Researcher: The target is nitrogenase-stabilizing/protective protein NifW 1 from Trichormus variabilis.

Target sequence: MTKSLEEFKKLVDAEEYFKFFELDYDAKIVNVNRLHILKKFSQLISEIDTNYPDISAEEKLNQYSLALQSAYQVFLGSSPQEQKLFKVFKDKPKNVITLTELSSD

Starting minibinder: PSMEEMAEEKEKYVLENIDLEALKKMMPKHGKAFQDYLKGRKSKDPEVKKRAIRMGMMMFELLMKALKEMRERAKEEKGENQ

Predicted starting complex, target first:
């Protein structure tokens, strides 16, 4: 279902963002970490806006959705979610991709 | 080499360190950014492909930041924060 930046800008509470992007979340984790999750989410969307000022609203919202997921995942701790994210990197990651390597192009 | 070839070589480097099949399972169908990257990276239109790869690199950067912060929090929980 298509979402809009206008609708996004009306959202205030953390749960509204998760529901807007149709993302699963643990209510206890969000309640405990609410301000930190929202602060990190705000930082990430600011970086998206700064580094990609010309992307479409749809592309921007897709990246915002990922930014919220990323901010939330930070607070999952030593959970199955952390193990899943670690497995995305193969057993022997040689180098971590840096902002400099990505932004140089 | 063209700018497209340079971007594709950087993408190859990233994908050598990321398991796309595992990422697909971790990103359900609401992962629109990831789905668009998968489609666009195979586009025959160089501009579409170049843009898709750039958007994909931003996606991977966000995931890397999350992993880095999770590792840092794990160290703090063990009391190894110095």
């Amino acid at each position: 279902m298509t979402k809009s930046l206008e609708e996004f800008k009306k959202l205030v509470d953390a749960e509204e963002y998760f529901k807007f992007f149709e993302l699963d979340y643990d209510a206890k984790i969000v309640n405990v970490n609410r301000l930190h999750i929202l602060k990190k989410f705000s930082q990430l969307i600011s970086e998206i806006d700064t580094n990609y000022p010309d992307i479409s609203a749809e592309e921007k919202l897709n990246q915002y959705s990922l930014a919220l997921q990323s901010a939330y995942q930070v607070f999952l701790g030593s959970s199955p979610q952390e193990q899943k994210l670690f497995k995305v990197f193969k057993d022997k990651p040689k180098n971590v991709i840096t902002l400099t390597e990505l932004s140089s192009d | 080499p063209s700018m497209e070839e340079m971007a594709e070589e950087k993408e190859k480097y990233v994908l050598e360190n990321i398991d796309l099949e595992a990422l697909k399972k971790m990103m359900p169908k609401h992962g629109k950014a990831f789905q668009d990257y998968l489609k666009g990276r195979k586009s025959k239109d160089p501009e579409v492909k170049k843009r898709a790869i750039r958007m994909g690199m931003m996606m991977f950067e966000l995931l890397m930041k999350a992993l880095k912060e999770m590792r840092e929090r794990a160290k703090e929980e063990k009391g190894e924060n110095q």

All structures and binding effects here come from a computer model's assessment of the interface, and none is measured.

In the first round, p.Ala22Leu replaces a binder alanine resting on target Val88. Will the modelled binder engage the target more strongly?

Modeller: No, about as strongly, so the starting design remains the baseline. The binder shifts, and Leu22 meets target Gln81 and Glu82 while binder Asp19 releases target Val88. Gains and losses may cancel.

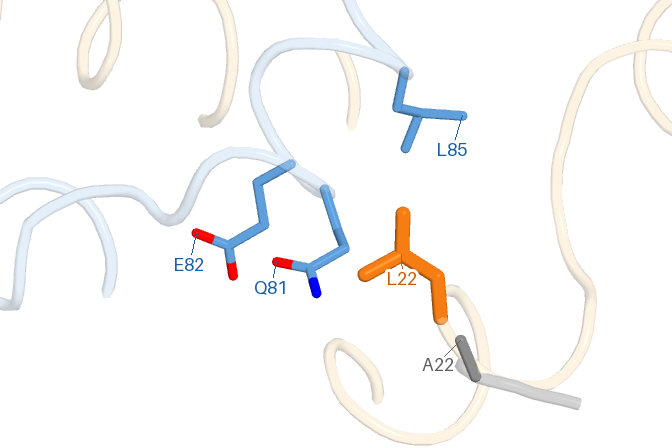
The p.Ala22Leu site with target Gln81, Glu82 and Leu85, showing the old side chain in gray, the new in orange and target residues in blue. In every panel, a dashed line is a polar contact in that particular model; the description keeps to bonds found in a majority of the models.

Researcher: Binder Tyr13 lies against target Ile97. What would you expect p.Tyr13Ser to do to binding?

Modeller: Probably strengthen it, and this becomes the baseline. Ser13 only grazes target Val96, but the binder resettles, with its Leu15 and Asn17 backbones hydrogen-bonding to target Lys87. The benefit may come from that rearrangement.

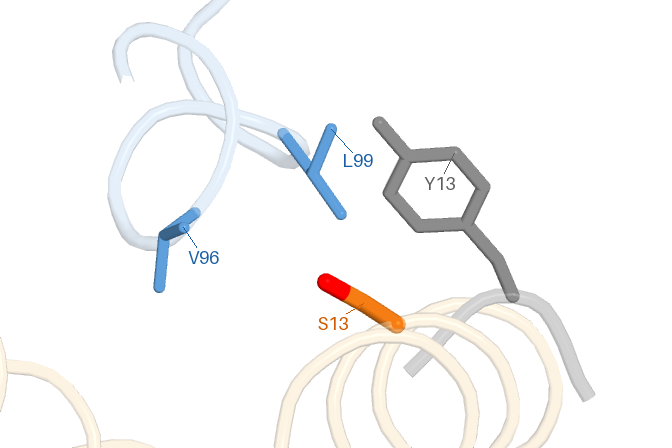
Overlay for p.Tyr13Ser, with target Val96 and Leu99.

Researcher: Next come p.Pro28His, p.His30Phe and p.Arg54Lys. The proline brushes target Gln69, the histidine contacts target Leu66, Gln69 and Ser70, and the arginine pairs with target Asp54. Is this a poorer predicted binder?

Modeller: Yes, far poorer, with no reliable placement. Phenylalanine cannot reproduce the histidine's hydrogen bond to target Ser70, which may matter, though the edits are not separated.

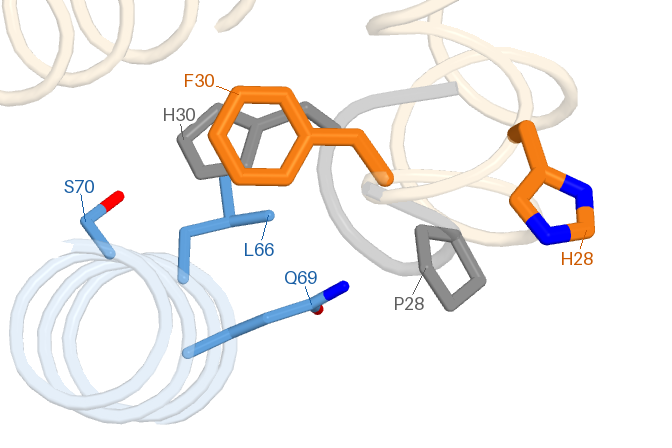
The p.His30Phe and p.Pro28His sites with target Leu66, Gln69 and Ser70.

Researcher: Binder Lys10 has no steady partner, Leu23 touches target Leu85, and binder Met58 sits among target Ile48, Tyr52, Ile55 and Gln63. True or false: with p.Lys10Thr, p.Leu23Met and p.Met58Glu, predicted binding falls below the baseline.

Modeller: True, far below, and no dependable pose emerges. Putting a charge into the methionine's largely hydrophobic patch is one plausible cause.

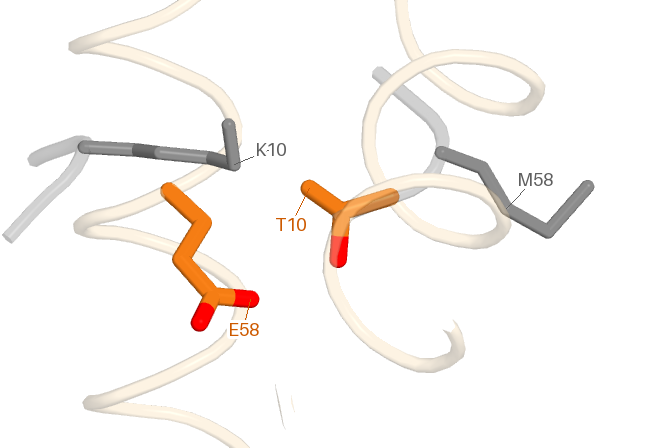
Overlay for p.Met58Glu and p.Lys10Thr, with no target residue near enough to draw.

Researcher: Will p.Ser13Ile, p.Glu61Tyr and p.Glu69Tyr give stronger predicted engagement? The first two positions skim target Val96 and Tyr52 respectively, while binder Glu69 forms a salt bridge with target Lys40 and touches Val74.

Modeller: No, much weaker, and the binder's position is uncertain. Losing the salt bridge could contribute, as could fitting in three larger side chains.

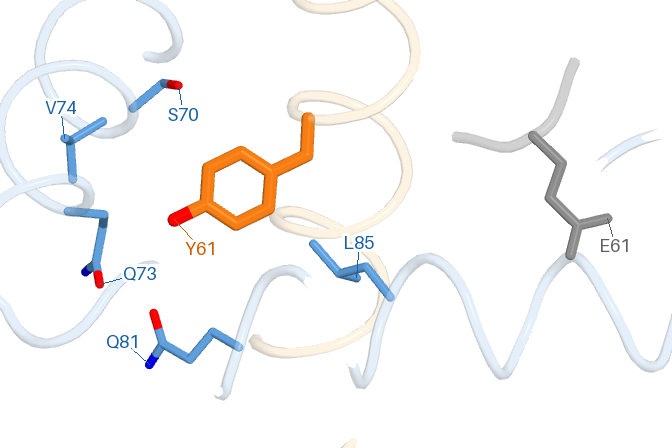
Overlay for p.Glu61Tyr, with target Ser70, Gln73, Val74, Gln81 and Leu85.

Researcher: Binder Lys29 hydrogen-bonds to the target's Phe21 backbone and lies along its Leu23, Ser65 and Gln69. What should p.Lys29Trp do to binding?

Modeller: Probably weaken it greatly. Trp29 rests on target Gln69 and Tyr72 without the Phe21 bond, and the shifted binder loses its backbone bonds to target Lys87. The site seems to suit a slender chain with a hydrogen-bonding tip.

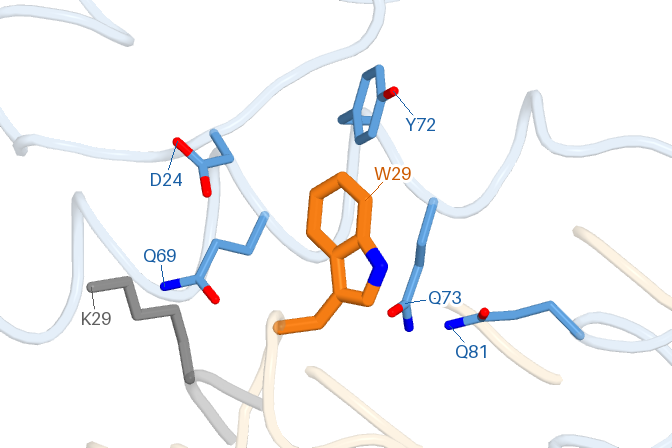
Overlay for p.Lys29Trp, with target residues including Gln69 and Tyr72.

Researcher: Binder Ala74 just reaches target Ser78. Is the p.Ala74Glu variant predicted to be a poorer binder?

Modeller: Yes, poorer. Glu74 hydrogen-bonds to target Ser78, but the pose moves and the bonds to target Lys87 disappear. The local gain apparently costs more elsewhere.

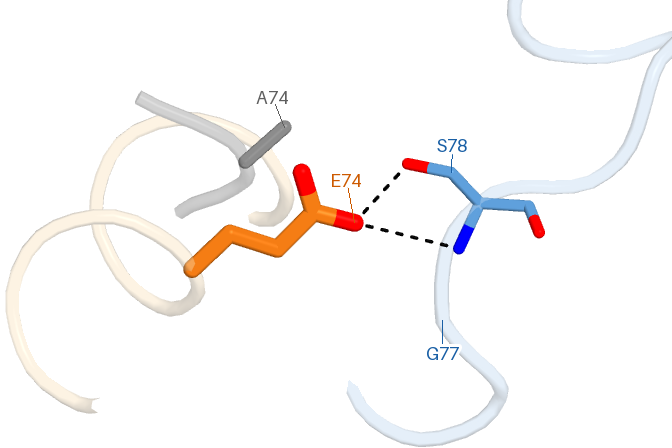
Overlay for p.Ala74Glu, with target Gly77 and Ser78.

Researcher: Binder Glu16 lightly touches target Lys87. True or false: with p.Glu16Asp, the modelled design no longer binds as well.

Modeller: True, it is predicted to bind less well. Asp16 engages target Asn95, while backbone bonds to target Lys87 and Leu85 are lost. That pairing seems worth more than the new contact.

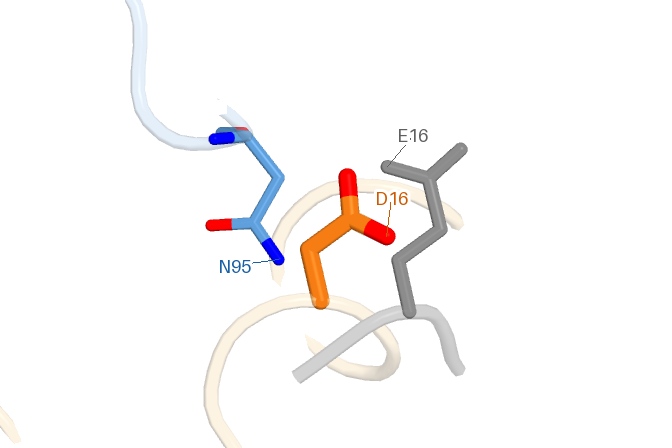
Overlay for p.Glu16Asp, with target Asn95.

Researcher: Will p.Leu23Phe, p.Met58Tyr and p.Glu61Ile tighten predicted binding? The leucine touches target Leu85, the methionine fills the patch around target Tyr52, and the glutamate grazes that tyrosine.

Modeller: No, it becomes far weaker, without a credible pose. Rigid rings may fit poorly where aliphatic chains sat, but no single edit can be blamed. The baseline still carries only p.Tyr13Ser.

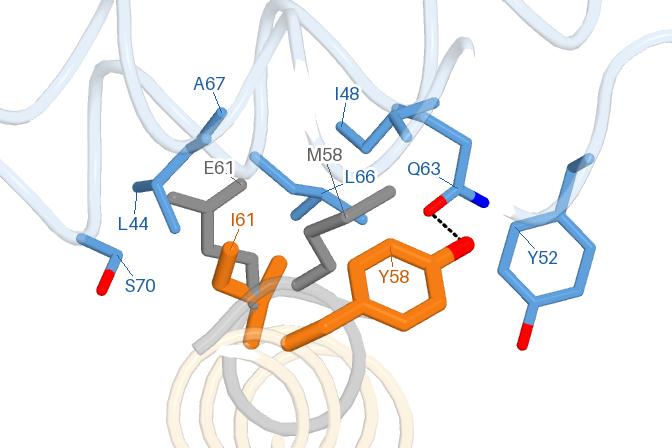
Overlay for p.Met58Tyr and p.Glu61Ile, with target residues including Ile48, Tyr52 and Gln63.

Researcher: What do you expect from p.Met26Gln, p.Met55Gln and p.Ala74Glu together? The first methionine contacts target Gln81, Glu82 and Leu85, the second target Glu59, and the alanine brushes target Ser78.

Modeller: Probably stronger binding, and all three enter the baseline. Binder Gln26 bonds to the target's Gln81 backbone, and binder Gln55 adds hydrogen bonds to target Asn62 and Gln63. Binder Arg54 switches its salt bridge from target Asp54 to Glu59. The new Glu74 sits near the like charge of target Glu82 and was unfavorable alone, so the glutamines are the likelier contributors.

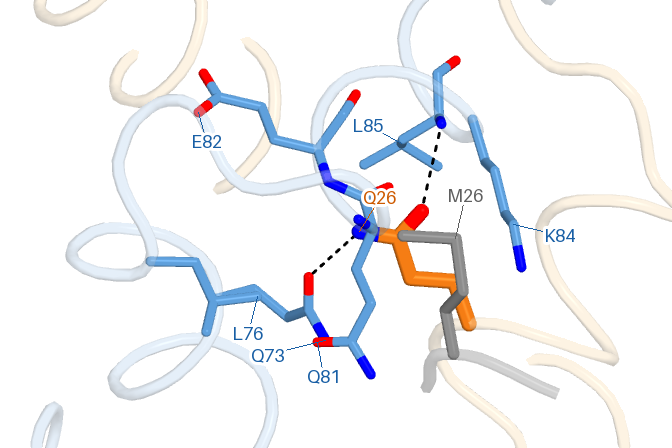
The p.Met26Gln site with target residues including Gln81, Glu82 and Leu85.

Researcher: Binder Asn17 grazes target Val88, and binder Arg51 pairs with target Glu59. Is a variant with p.Asn17Tyr and p.Arg51Lys a poorer binder?

Modeller: No, it is predicted to be equivalent, so the baseline stands. Tyr17 reaches target Lys90, Lys92, Val96 and Thr98, and binder Lys51 pairs with target Glu58. The shifted pose takes binder Gln26 off target Gln81, perhaps offsetting those gains.

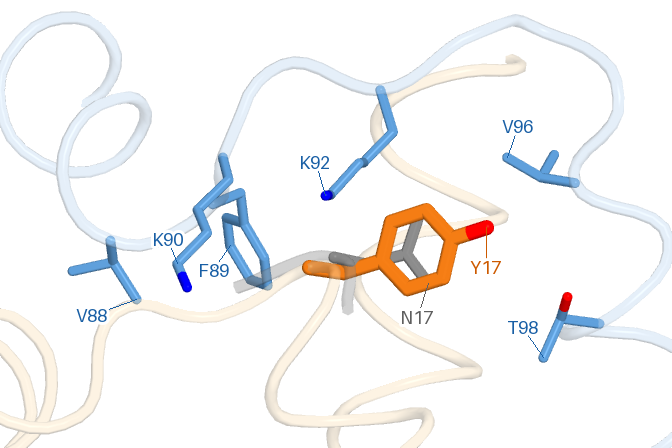
The p.Asn17Tyr site with target residues including Lys90, Lys92, Val96 and Thr98.

Researcher: Binder Ser13 and Glu61 now lack steady target contacts. True or false: p.Ser13Tyr with p.Glu61Asn lowers predicted binding.

Modeller: False; it improves, and both are kept. The restored Tyr13 has no steady partner, and Asn61 only skims target Tyr52. Binder Ile18 gains target Phe86, but some polar contacts vanish elsewhere, so the contacts do not clearly explain the result.

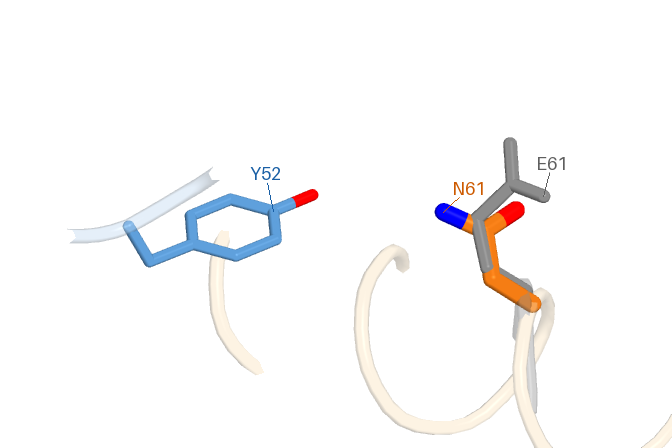
The p.Glu61Asn site with target Tyr52.

Researcher: Will p.Ile18Glu, p.Gln26Ile and p.Arg54Glu strengthen the modelled interaction? The isoleucine rests on target Phe86, the glutamine on target Leu85, and the arginine touches target Ile55 while pairing with Glu59.

Modeller: No, it weakens sharply, leaving no trustworthy pose. Likely liabilities are an acid facing target Glu59 and another replacing a hydrophobic contact.

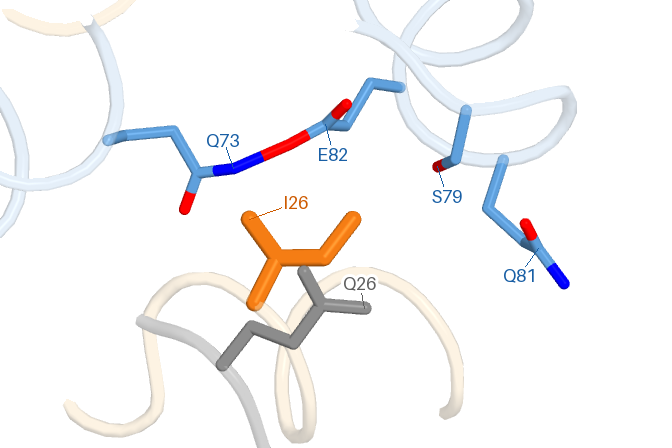
Overlay for p.Gln26Ile, with target Gln73, Ser79, Gln81 and Glu82.

Researcher: Binder Arg41 makes no lasting target contact. What, if anything, would you expect from p.Arg41Lys?

Modeller: Probably stronger binding, and it joins the baseline. Lys41 has no steady partner either, although binder Gln55 regains hydrogen bonds to target Asn62 and Gln63. Any effect seems indirect, and its route is unclear.

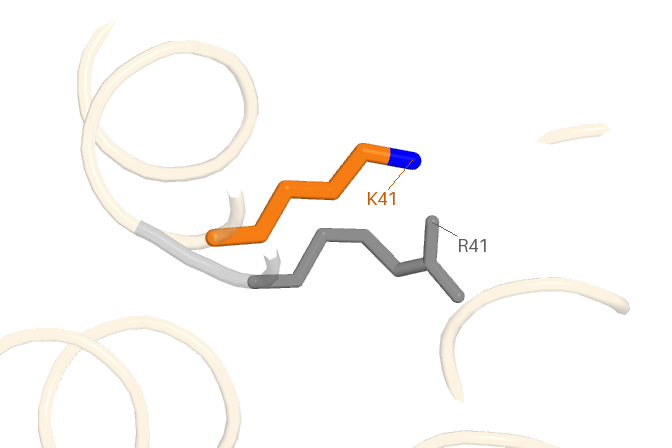
The p.Arg41Lys site, with no target residue near enough to draw.

Researcher: Binder Pro28 skims target Gln69, and binder Glu69 contacts target Lys40 and Val74. Do p.Pro28Asp and p.Glu69Gln make a poorer predicted binder?

Modeller: Yes, much poorer, and it cannot be placed with confidence. Glutamine keeps glutamate's size but lacks the charge for the salt bridge. Replacing proline could also disturb the binder's local shape.

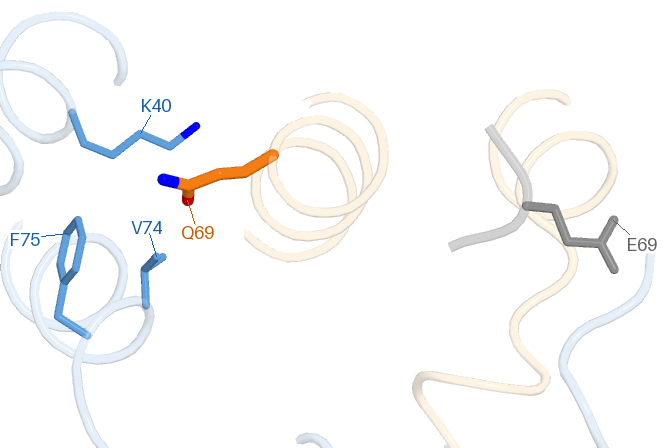
Overlay for p.Glu69Gln, with target Lys40, Val74 and Phe75.

Researcher: Now take p.Tyr13His, p.Lys29Tyr and p.Gln55His. The tyrosine brushes target Phe86, Asn95 and Ile97, the lysine bonds to target Phe21 and Gln69, and the glutamine to target Glu59, Asn62 and Gln63. True or false: predicted binding drops.

Modeller: True, it drops. In a shifted pose, His13 meets target Thr100, binder Tyr29 bonds to the target's Asp24 backbone, and binder His55 keeps only target Glu59. The thinner hydrogen-bond network may be responsible.

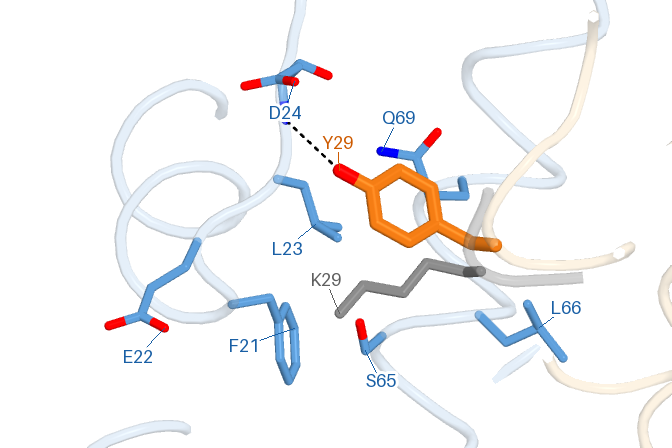
The p.Lys29Tyr site with target residues including Phe21, Leu23, Asp24 and Gln69.

Researcher: Binder Asn17 pairs backbone to backbone with target Lys87. Will p.Asn17Val let it engage more strongly?

Modeller: No, less strongly, by prediction. Val17 keeps that bond and touches target Lys90, but binder Ile18 leaves target Phe86. The branched side chain may unsettle the adjoining loop.

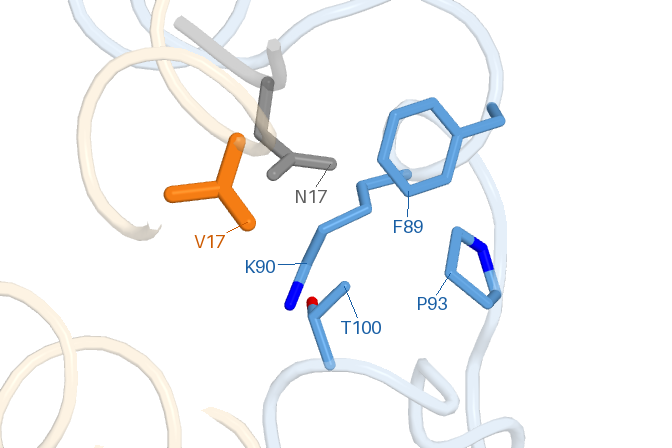
The p.Asn17Val site with target Phe89, Lys90, Pro93 and Thr100.

Researcher: What would p.Tyr13Phe, p.Asp19Asn and p.Met64Phe do to binding? The tyrosine grazes target Phe86, Asn95 and Ile97, the aspartate's backbone pairs with target Leu85, and the methionine has no steady partner.

Modeller: Probably nothing, so they are not kept. Asn19 preserves the backbone bond, which needs no side-chain charge. Binder Phe13 reaches target Thr98 and Glu101, and binder Phe64 meets target Leu102, but contacts with this tail seem to add little.

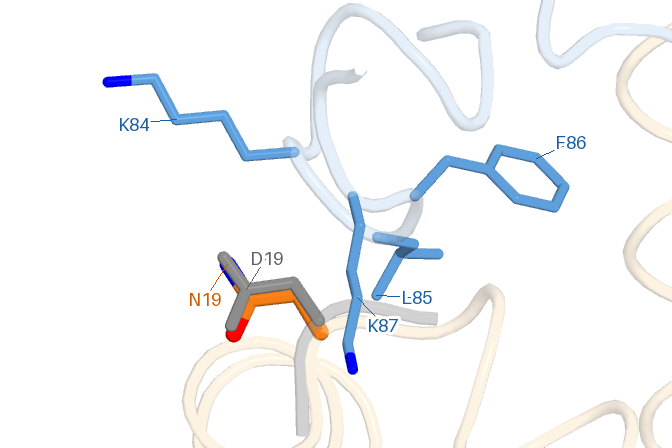
The p.Asp19Asn site with target Lys84, Leu85, Phe86 and Lys87.

Researcher: Binder Arg54 contacts target Tyr52, Ile55 and Glu59, while binder Met70 nestles against target Gln73, Glu82 and Leu85. Is the variant with p.Arg54Asn and p.Met70Trp a poorer binder?

Modeller: Yes, far poorer in the prediction. Asn54 holds no steady contact, and Trp70 moves onto target Val74, Gly77, Phe86 and Val88 as the pose shifts. Both the lost salt bridge and the added bulk could contribute.

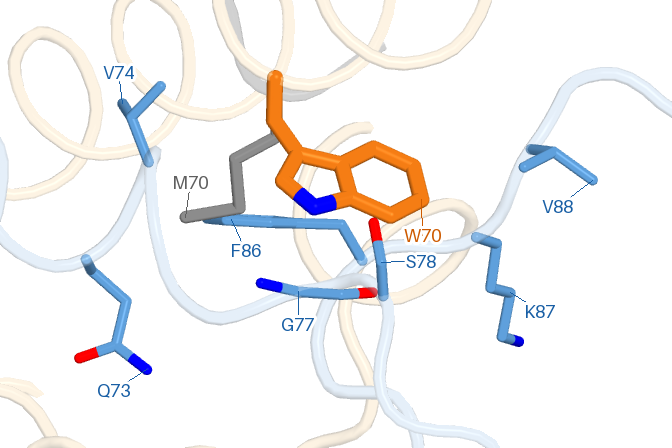
The p.Met70Trp site with target residues including Val74, Gly77, Phe86 and Val88.

Researcher: Which design comes out best overall?

Modeller: The baseline carrying p.Met26Gln, p.Arg41Lys, p.Met55Gln, p.Glu61Asn and p.Ala74Glu, with Tyr13 restored. It has a confidently modelled interface and is predicted to bind far better than the start.

Final sequence: PSMEEMAEEKEKYVLENIDLEALKKQMPKHGKAFQDYLKGKKSKDPEVKKRAIRQGMMMFNLLMKALKEMREREKEEKGENQ

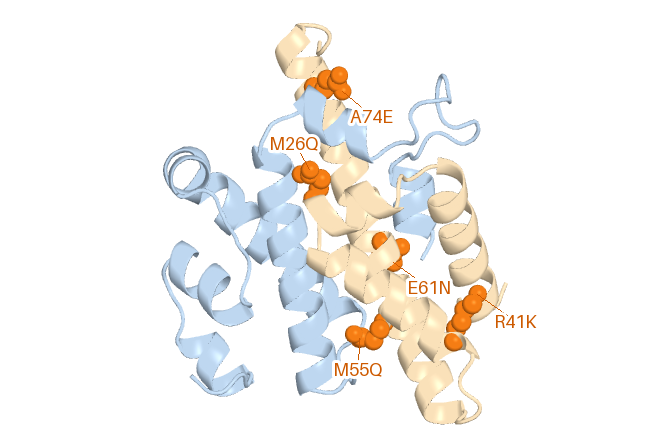
The final complex, with the target pale blue, the binder pale orange and side chains that differ from the start as orange spheres.

Researcher: What does this target want from a binder?

Modeller: The predictions favor a helix with an aliphatic contact face. Binder Met58 covers target Tyr52 and Ile55, binder Met59 and Leu62 meet target Leu66, and binder Leu67 and Met70 meet target Leu85. Complementary charges accompany them, with binder Arg54, Lys65 and Glu69 facing target Glu59, Glu47 and Lys40 respectively.

They also favor hydrogen-bonding side chains at binder Lys29, His30 and Gln55, reaching target Phe21, Ser70 and Gln63 respectively. The backbone of binder residues 15 to 19 pairs with target Leu85 and Lys87, with hydrophobic binder Ile18 against target Phe86.

They disfavor aromatic rings at binder position 29 and edits that pull that backbone pairing apart. On evidence from combined edits only, they also argue against charge or a ring at 58, extra bulk at 70, and losing the charges at 54 and 69. Extra contacts with the target's tail bring no predicted gain in these variants, so preserving the central interface comes first.